Reading an antibody interface with Hfq, substitution by substitution

The target is the RNA-binding protein Hfq from Bacillota: MKQSVNIQDQFLNQLRKDGTGVTVFLLNGFQLRGQIKGFDNFTVLFESEGKQQLVYKHAISTFSPQRNVQIDLEGQQ

The starting binder is an antibody Fv: VH: QVQLQQPGAELVKPGASVKLSCKASGYTFTSGWIHWVKQRPGRGLEWIGRIYPEDGEVKYNEKFKSKATLTVDKPSSTAYMQLSSLTSEDSAVYYCARGDEWDASTLQYWGQGTTVTVSS VL: QAVVTQESALTTSPGETVTLTCRSSTGAVTTNHAVNWVQEKPDHLFTGLIGGTSERLPGVPARFSGSLIGNKAALTITGAQTEDEAIYFCALYYNGIFVFGGGTKLTVL

Backbone model:
Amino acid sequence: MKQSVNIQDQFLNQLRKDGTGVTVFLLNGFQLRGQIKGFDNFTVLFESEGKQQLVYKHAISTFSPQRNVQIDLEGQQ
Amino acid sequence: QVQLQQPGAELVKPGASVKLSCKASGYTFTSGWIHWVKQRPGRGLEWIGRIYPEDGEVKYNEKFKSKATLTVDKPSSTAYMQLSSLTSEDSAVYYCARGDEWDASTLQYWGQGTTVTVSS
Amino acid sequence: QAVVTQESALTTSPGETVTLTCRSSTGAVTTNHAVNWVQEKPDHLFTGLIGGTSERLPGVPARFSGSLIGNKAALTITGAQTEDEAIYFCALYYNGIFVFGGGTKLTVL
Repeated sequence: MKQSVNIQDQFLNQLRKDGTGVTVFLLNGFQLRGQIKGFDNFTVLFESEGKQQLVYKHAISTFSPQRNVQIDLEGQQ
Repeated sequence: QVQLQQPGAELVKPGASVKLSCKASGYTFTSGWIHWVKQRPGRGLEWIGRIYPEDGEVKYNEKFKSKATLTVDKPSSTAYMQLSSLTSEDSAVYYCARGDEWDASTLQYWGQGTTVTVSS
Repeated sequence: QAVVTQESALTTSPGETVTLTCRSSTGAVTTNHAVNWVQEKPDHLFTGLIGGTSERLPGVPARFSGSLIGNKAALTITGAQTEDEAIYFCALYYNGIFVFGGGTKLTVL
């Protein structure tokens, strides 16, 4: 019996650990370019140009990383 | 213009520690990853790790996790690497390199390296 | 652990096109490896040429290009110049770490 894979958590954590650059597309049409420094269930701590922003997840449309993220989907078998 | 300044040489004894410096200028120090790389003659390059100066976040090559400690001093725009318990295998040239401002995957600007010689 | 392999040495002449390659023991090299090409000239002078597999870094001459050819990464110098005589390293960035190749000594005669 395996635990469910949380794709969002794995995706965000891998980007944080790897230091992968990310473009975040906000629902209001703005884009942020930088790094994910942390996250919880509701927010993403994002850093751009040496400045931090706490971004609420419900305001985010898409994360567009510079490279594909390796996700362990083994728990879905 | 981006510059990474390193001292040219360090002569150290086996079993001791050494702290190598990398002074950055020409860009916002807190917004770019600093990488450390080891070069031994005939052995190519080995990546040691990286540090993000704004918050001190580090990632190490597992091979070097017990050998190297990466730190920064933000006021002086200087990154440091301490190498502990030195042996002859640690004799090498050590470089710092700057990655992309918002992505850790680029090695664009390099210091000229510090030659560490471990001898008794 | 991945082993990254490059030609140990290549010789070319001014004006010729030369291609250096970079292979991984773990499989095909892809854009997810964010391949870097780095040039070492005498007195430990390192300069980044290519990042992200194919993106020429600022200030790098247009004769340098990066690509994927088959299962390998490639650095192509179109119209080599005598000043291009150097050692060229590839580096693969995957899962947050770099792995370097052994370097290719390019001689331009």

The site spans three patches of Hfq: a helix end and loop from R16 to G21, a strand surface with R33, Q35, K37 and E47 beside the E49–G50 turn, and a loop from Q66 to Q70. Antibody residues carry H: or L: for the heavy or light chain and are numbered sequentially along each, while unprefixed residues belong to Hfq. Every structure and binding effect here, however plausible, is computed rather than measured. Each mutant is built on and compared with the current lead, initially the starting design.

1. Would you expect H:R50N + H:E54Y + H:W102T to loosen the antibody's hold on Hfq? Prediction: yes, it loosens. In the current lead, H:R50 hydrogen-bonds to the K17 and D18 backbone, H:E54 sits near the like-charged E47, and H:W102 covers G21, V22, R33, G34 and Q66. The mutant cannot be placed reliably, but losing the arginine and the large ring may outweigh any relief of repulsion.

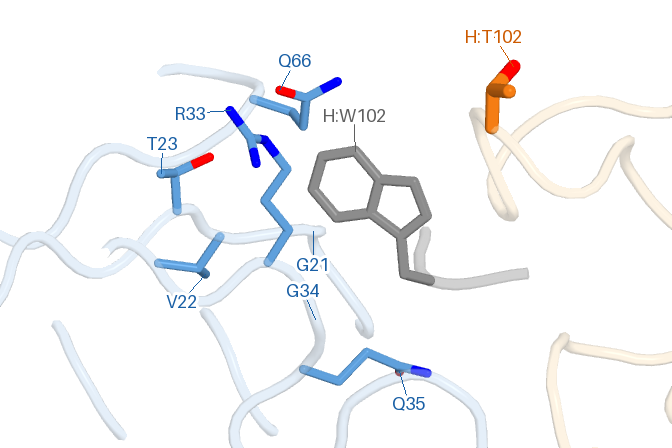
H:W102T is overlaid on the earlier pose near G21, R33 and Q66, with the old side chain gray, the new one orange and Hfq residues blue. These views use one predicted model apiece and draw its polar contacts as dashes; the text follows the consensus of the predictions, so the two can differ.

2. Does H:Y52G weaken the interaction? Prediction: yes, it weakens it greatly. H:Y52, in CDR-H2, lies against K37 and E47 and hydrogen-bonds to E47. No dependable pose emerges for the mutant, but glycine has no side chain to do either job, which probably explains the loss.

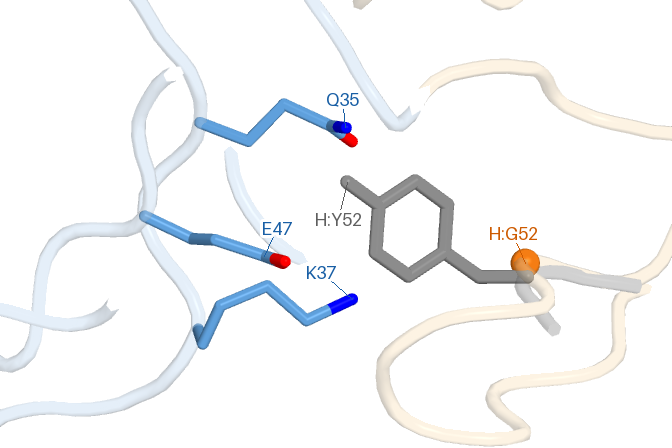
H:Y52G is overlaid on the earlier pose beside Q35, K37 and E47.

3. True or false: H:Y52D + H:A104T + L:T31E would outperform the current lead. Prediction: false, it would bind far more weakly. The mutant's placement is uncertain, so the old contacts are our guide. Aspartate at H:52 would put a negative charge beside E47, and branched threonine may crowd the spot where H:A104 pairs backbone to backbone with G19. L:T31 only grazes R67.

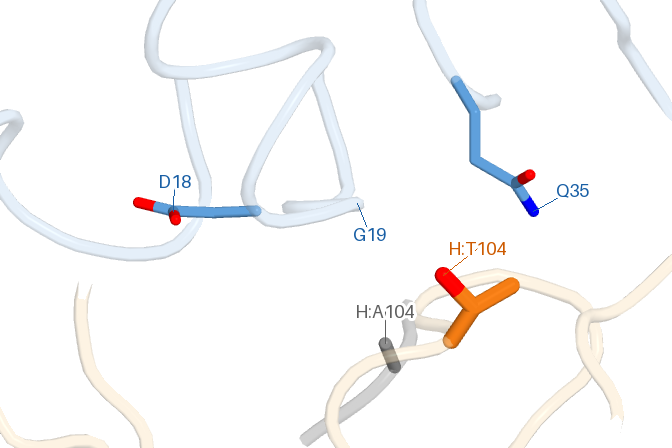
H:A104T is shown with D18, G19 and Q35.

4. Is H:S31G + H:D55A worth making? Prediction: probably not, as binding falls steeply. H:S31 only brushes E49 and G50, whereas H:D55 forms a salt bridge with K37. Removing that charge pair is the likelier cause, though the substitutions come together and yield no trustworthy pose.

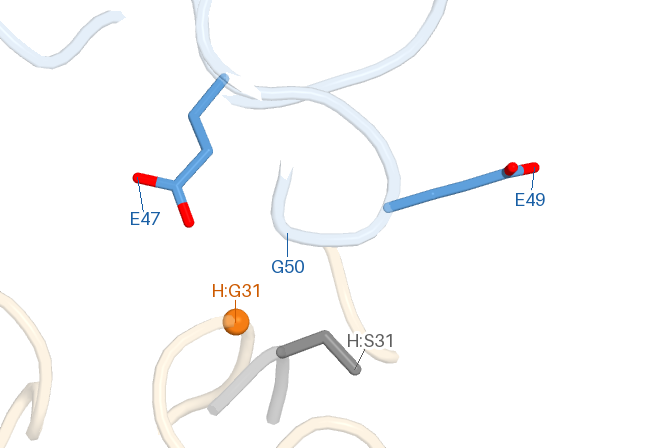
H:S31G is shown with E47, E49 and G50.

5. Is the H:E54I + H:W102F mutant a stronger binder than the current lead? Prediction: no, about equivalent. Isoleucine replaces the repulsion at E47 with packing on E47 and G50. Phenylalanine covers less than tryptophan but keeps R33 and G34, and its backbone hydrogen-bonds to G21 and Q35. Elsewhere, H:E57 loses its salt bridge to R16 and L:N32 trades N68 for Q70. Gains and losses seem to cancel, and neither substitution is kept.

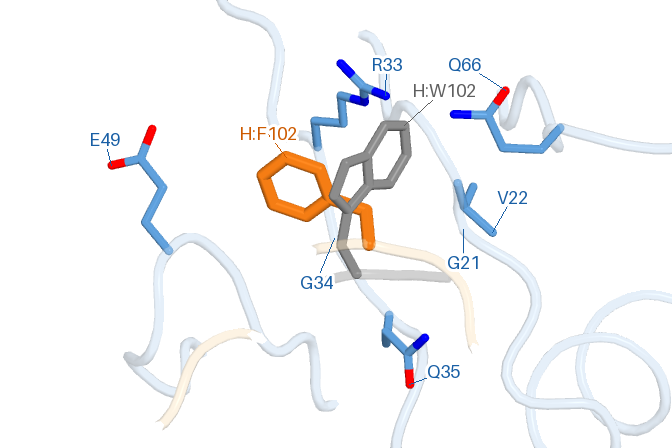
H:W102F is shown with G21, R33, G34 and Q35.

6. Is H:S31K expected to keep, gain or lose binding? Prediction: likely to keep it, roughly unchanged. In CDR-H1, lysine rests against E49, which serine scarcely reaches. The opposite charges form no salt bridge, however, and the current lead stays.

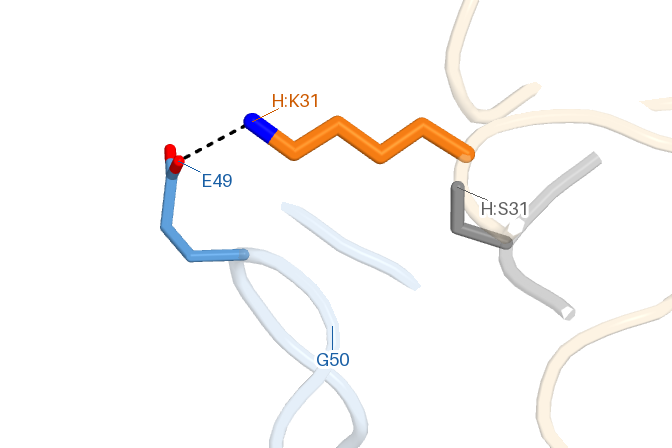
H:S31K is shown with E49 and G50.

7. Would you expect H:S31N + H:D55S + H:S105D + L:Y93W to loosen the hold? Prediction: yes, severely. H:D55 pairs with K37, H:S105 hydrogen-bonds to R67, and L:Y93 leans on R67 while bonding to the D18 backbone. The new contacts are unresolved, but losing both the H:55 charge and the tyrosine hydroxyl plausibly costs more than an aspartate near R67 could repay.

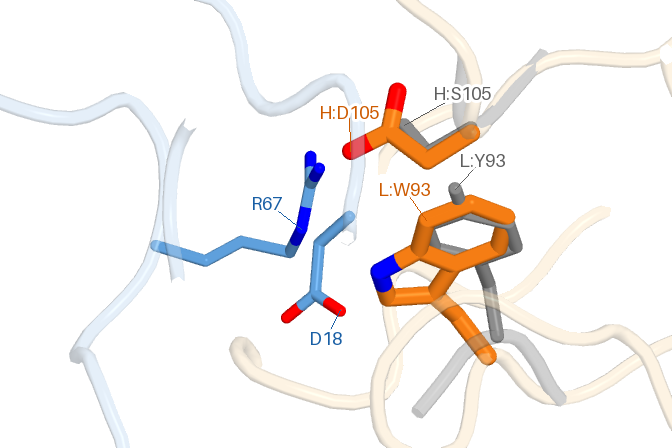
L:Y93W and H:S105D are overlaid on the earlier pose beside D18 and R67.

8. Does H:T106Y weaken the interaction? Prediction: no, the interaction tightens. This CDR-H3 threonine makes no lasting contact with Hfq, while the longer tyrosine just reaches Q66. So light a touch does not really explain the gain. H:T106Y is carried forward into the current lead.

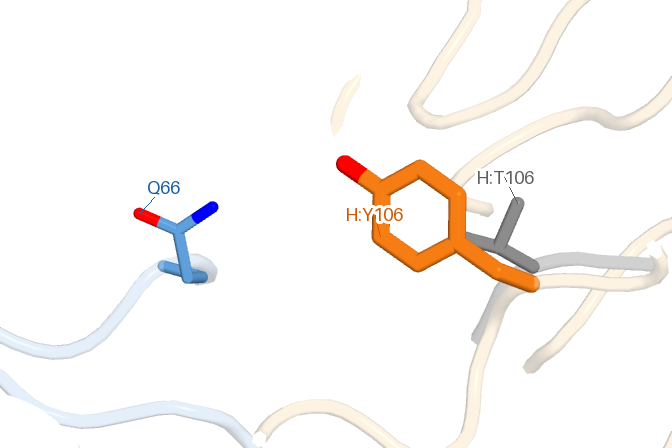
H:T106Y is shown with Q66.

9. True or false: L:Y93I would outperform the current lead. Prediction: false, it would underperform. Isoleucine gives up both the hydrogen bond to the D18 backbone and the packing on R67. The heavy chain's contacts shift too: salt bridges form from H:R50 to D18 and from H:D55 to R16, but H:W33 and H:Y52 lose their hydrogen bonds to Q35. The CDR-L3 tyrosine may therefore help seat the whole interface.

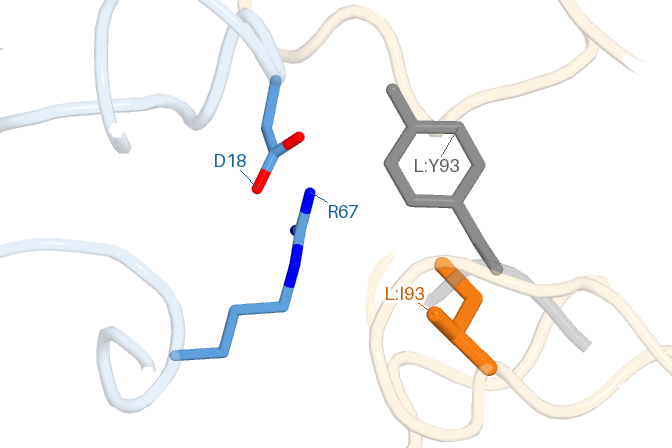
L:Y93I is shown with D18 and R67.

10. Is H:W102F + L:N95K worth making? Prediction: probably, yes, as binding improves. Phenylalanine lies against R33, G34 and E49 and makes a backbone-to-backbone hydrogen bond with G21, perhaps because the smaller ring lets the loop settle. L:K95 only skims D18, much as asparagine does. H:E54 gains contact with Q52, while H:Y52 loses its bond to Q35. H:W102F is also part of the tie in mutant 5, so it cannot claim the credit alone. Both substitutions are kept.

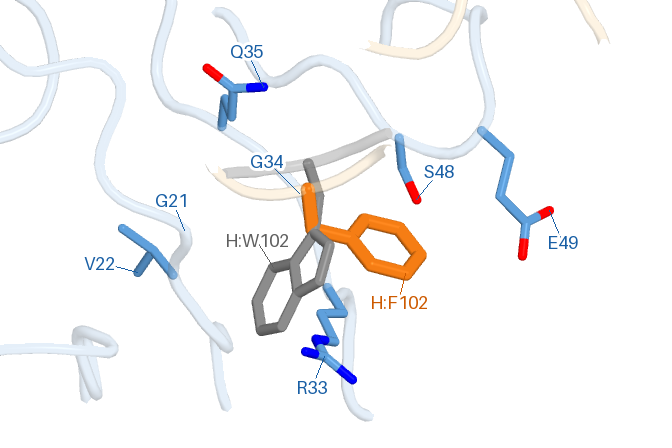
H:W102F is shown with G21, R33, G34 and E49.

11. Is the H:D55Y + L:Y93W mutant a stronger binder than the current lead? Prediction: no, much weaker. H:Y55 rests on K37 and hydrogen-bonds to Q52, but its position's salt bridge to K37 disappears, as does the one from H:E57. L:W93 meets R67 without the tyrosine's bond to D18. The added packing appears to be a poor replacement for these polar contacts.

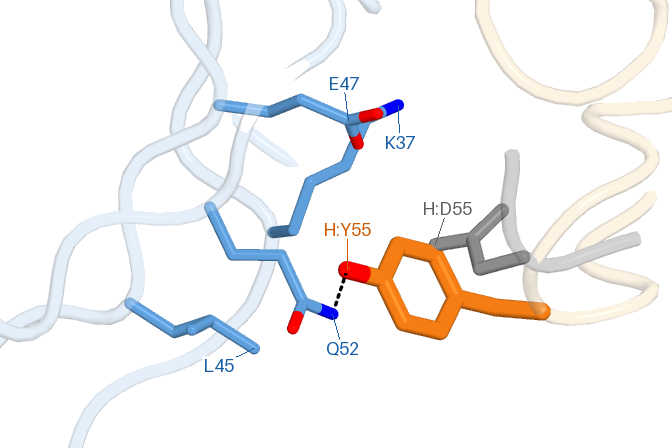
H:D55Y is shown with K37, L45, E47 and Q52.

12. Is H:T30W + H:D55L + H:F102A expected to keep, gain or lose binding? Prediction: likely to lose a great deal. Leucine cannot form the K37 salt bridge, alanine removes the ring over R33, G34 and E49, and tryptophan adds bulk where H:T30 just meets G50. Any of these could contribute, and there is no reliable pose to help separate them.

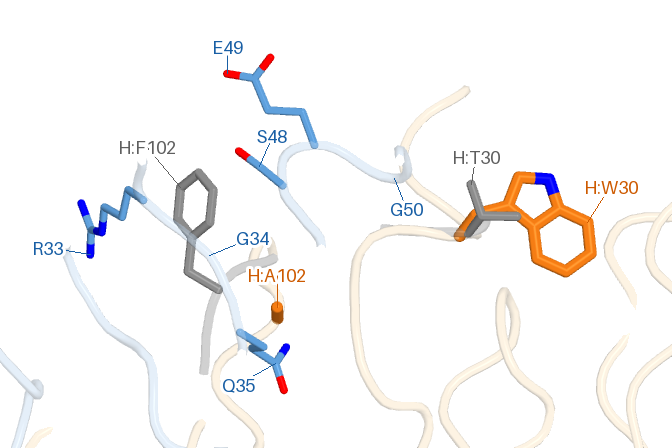
H:F102A and H:T30W are overlaid on the earlier pose near R33, G34, E49 and G50.

13. Would you expect H:E57K + H:F102L + L:G96R to loosen the hold? Prediction: yes, by a wide margin. H:E57 pairs with R16 and K37, both of which should repel a lysine. Leucine lacks the flat face that H:F102 offers R33 and G34, and arginine may crowd the backbone bond from L:G96 to D18. These remain inferences, since the mutant's position on Hfq is unclear.

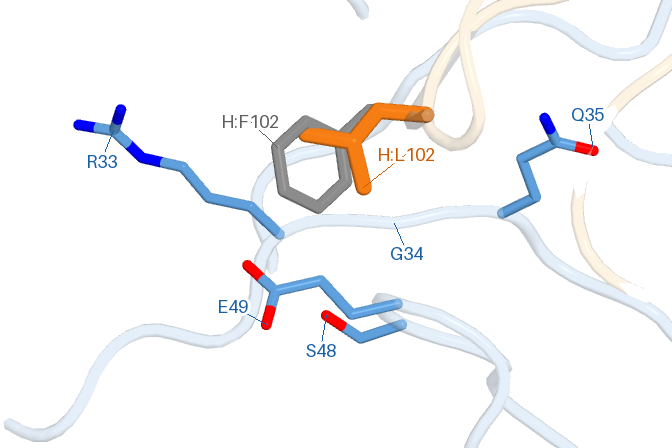
H:F102L is shown with R33, G34 and E49.

14. Does H:Y52H + H:E54S + L:Y94D weaken the interaction? Prediction: no, the interaction tightens. Histidine preserves the tyrosine's packing and hydrogen bond with E47. Serine gives up contact with Q52 but removes a negative charge near E47, which may help. L:94 has no steady contact before or after. New hydrogen bonds also join H:T30 to the G50 backbone and the H:F102 backbone to Q35. All three substitutions pass into the current lead.

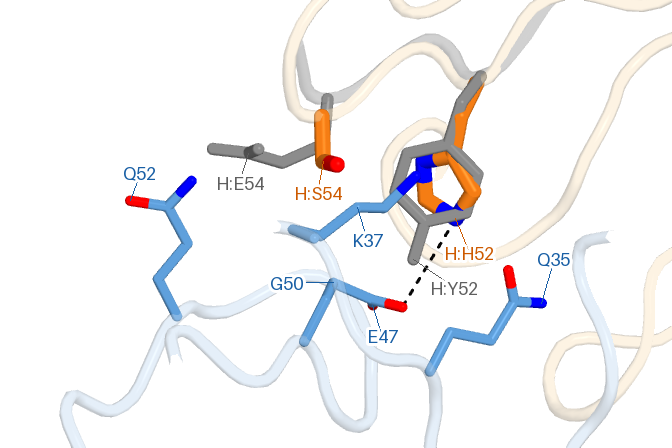
H:Y52H and H:E54S are shown with K37, E47, G50 and Q52.

15. True or false: H:T30Q + H:S31L + H:E57L + H:D103K would outperform the current lead. Prediction: false, it would fall far short. H:D103 nestles against T20 and G21, bonds to the G21 backbone and pairs with R67, so lysine reverses a well-matched charge. H:E57L removes the partner of R16 and K37, and the CDR-H1 substitutions alter residues touching E49 and G50. With no settled pose, the two lost acids are the main suspects.

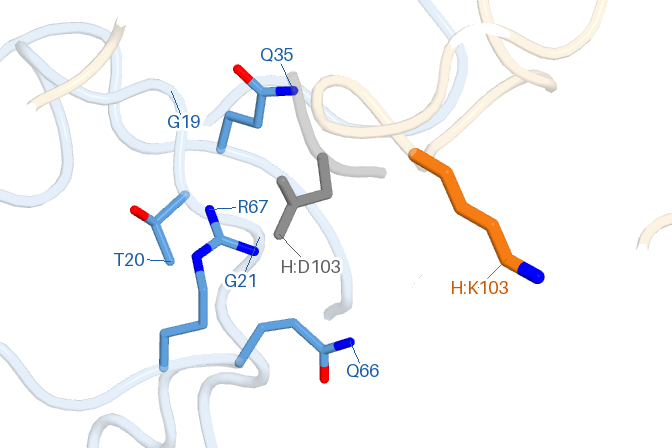
H:D103K is overlaid on the earlier pose beside T20, G21 and R67.

16. Is H:T30G + H:S31N + H:Y106L + L:G96N worth making? Prediction: probably not, as binding drops sharply. In the current lead, H:T30 bonds to G50 and H:S31 rests on E49, while H:Y106 and L:G96 only graze Q66 and D18. The mutant discards the tyrosine favored in mutant 8, and L:96 may need glycine's backbone freedom. Without a credible pose, these modest contacts leave the size of the drop unexplained.

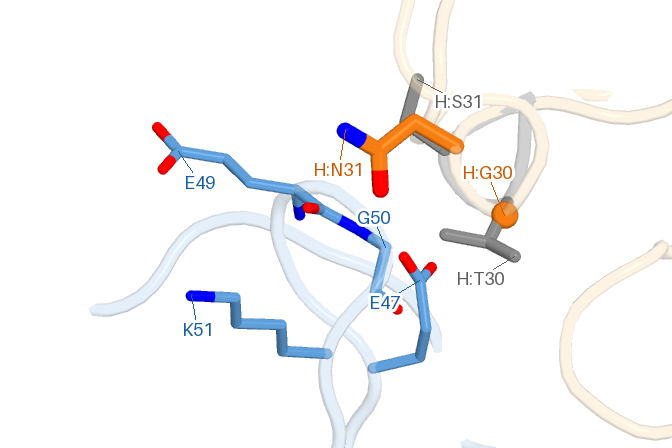
H:S31N and H:T30G are overlaid on the earlier pose near E49 and G50.

17. Is the H:W33Y + H:D55W + H:D103G + L:G96H mutant a stronger binder than the current lead? Prediction: no, far weaker. It removes acids that pair with K37 and R67, replaces the tryptophan that packs on and bonds to Q35, and adds bulk near D18. Its own contacts cannot be assigned, but disturbing so many anchors at once is a plausible cause.

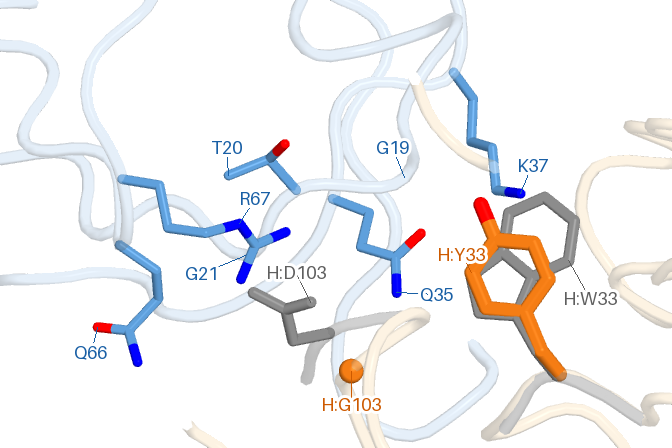
H:D103G and H:W33Y are overlaid on the earlier pose near G21, Q35 and R67.

18. Is H:T28N + H:S105A + L:T31D + L:N32S expected to keep, gain or lose binding? Prediction: likely to gain. H:N28 turns a glancing contact with E49 into a hydrogen bond to its backbone, and L:S32 bonds to Q70 in place of N68. H:A105 gives up the hydrogen bond to R67, while L:D31 brings a complementary charge near R67 but hardly touches it. Elsewhere, H:S54 packs on G50 and L:Y93 on D18, as H:T30 releases G50 and H:E57 releases R16. No single substitution can be credited, and all four are kept.

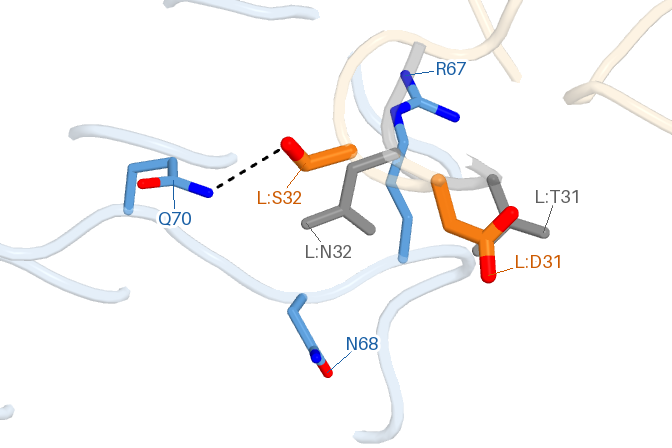
L:N32S and L:T31D are shown with R67, N68 and Q70.

Mutant 18 is the best design overall, with a confidently modelled interface and predicted binding far better than at the start. It carries H:T28N + H:Y52H + H:E54S + H:W102F + H:S105A + H:T106Y + L:T31D + L:N32S + L:Y94D + L:N95K.

Its sequence is: VH: QVQLQQPGAELVKPGASVKLSCKASGYNFTSGWIHWVKQRPGRGLEWIGRIHPSDGEVKYNEKFKSKATLTVDKPSSTAYMQLSSLTSEDSAVYYCARGDEFDAAYLQYWGQGTTVTVSS VL: QAVVTQESALTTSPGETVTLTCRSSTGAVTDSHAVNWVQEKPDHLFTGLIGGTSERLPGVPARFSGSLIGNKAALTITGAQTEDEAIYFCALYDKGIFVFGGGTKLTVL

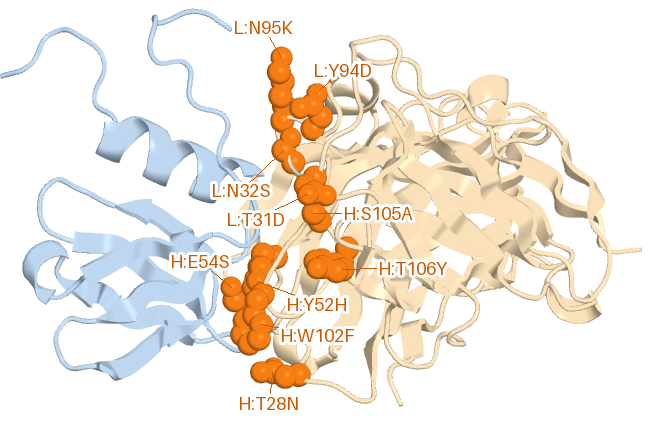
The final complex shows Hfq in pale blue and the antibody in pale orange, with side chains that differ from the start as orange spheres.

What does Hfq want from a binder? The predictions favor acids facing its basic residues: H:D55 and H:E57 at K37, and H:D103 at R67. Every mutant that removes one is predicted to bind far worse, though always alongside other substitutions. Near the acidic E47 they favor a hydrogen-bonding ring at H:52, histidine or tyrosine, and accept a small neutral residue at H:54.

In CDR-H3, they favor an aromatic ring at H:102 over R33 and G34, a small H:A104 against G19, and tyrosine at H:106. H:W33 on Q35, H:R50 on the K17 backbone, and L:Y93 and L:G96 at D18 complete the core. The rim, including H:28, L:31 and L:32, has room for different short polar side chains.

The predictions argue against neutralizing or reversing the three acids, stripping the rings from H:52 or H:102, and replacing L:Y93. More tentatively, since it is never tried alone, they also discourage adding a side chain at L:G96.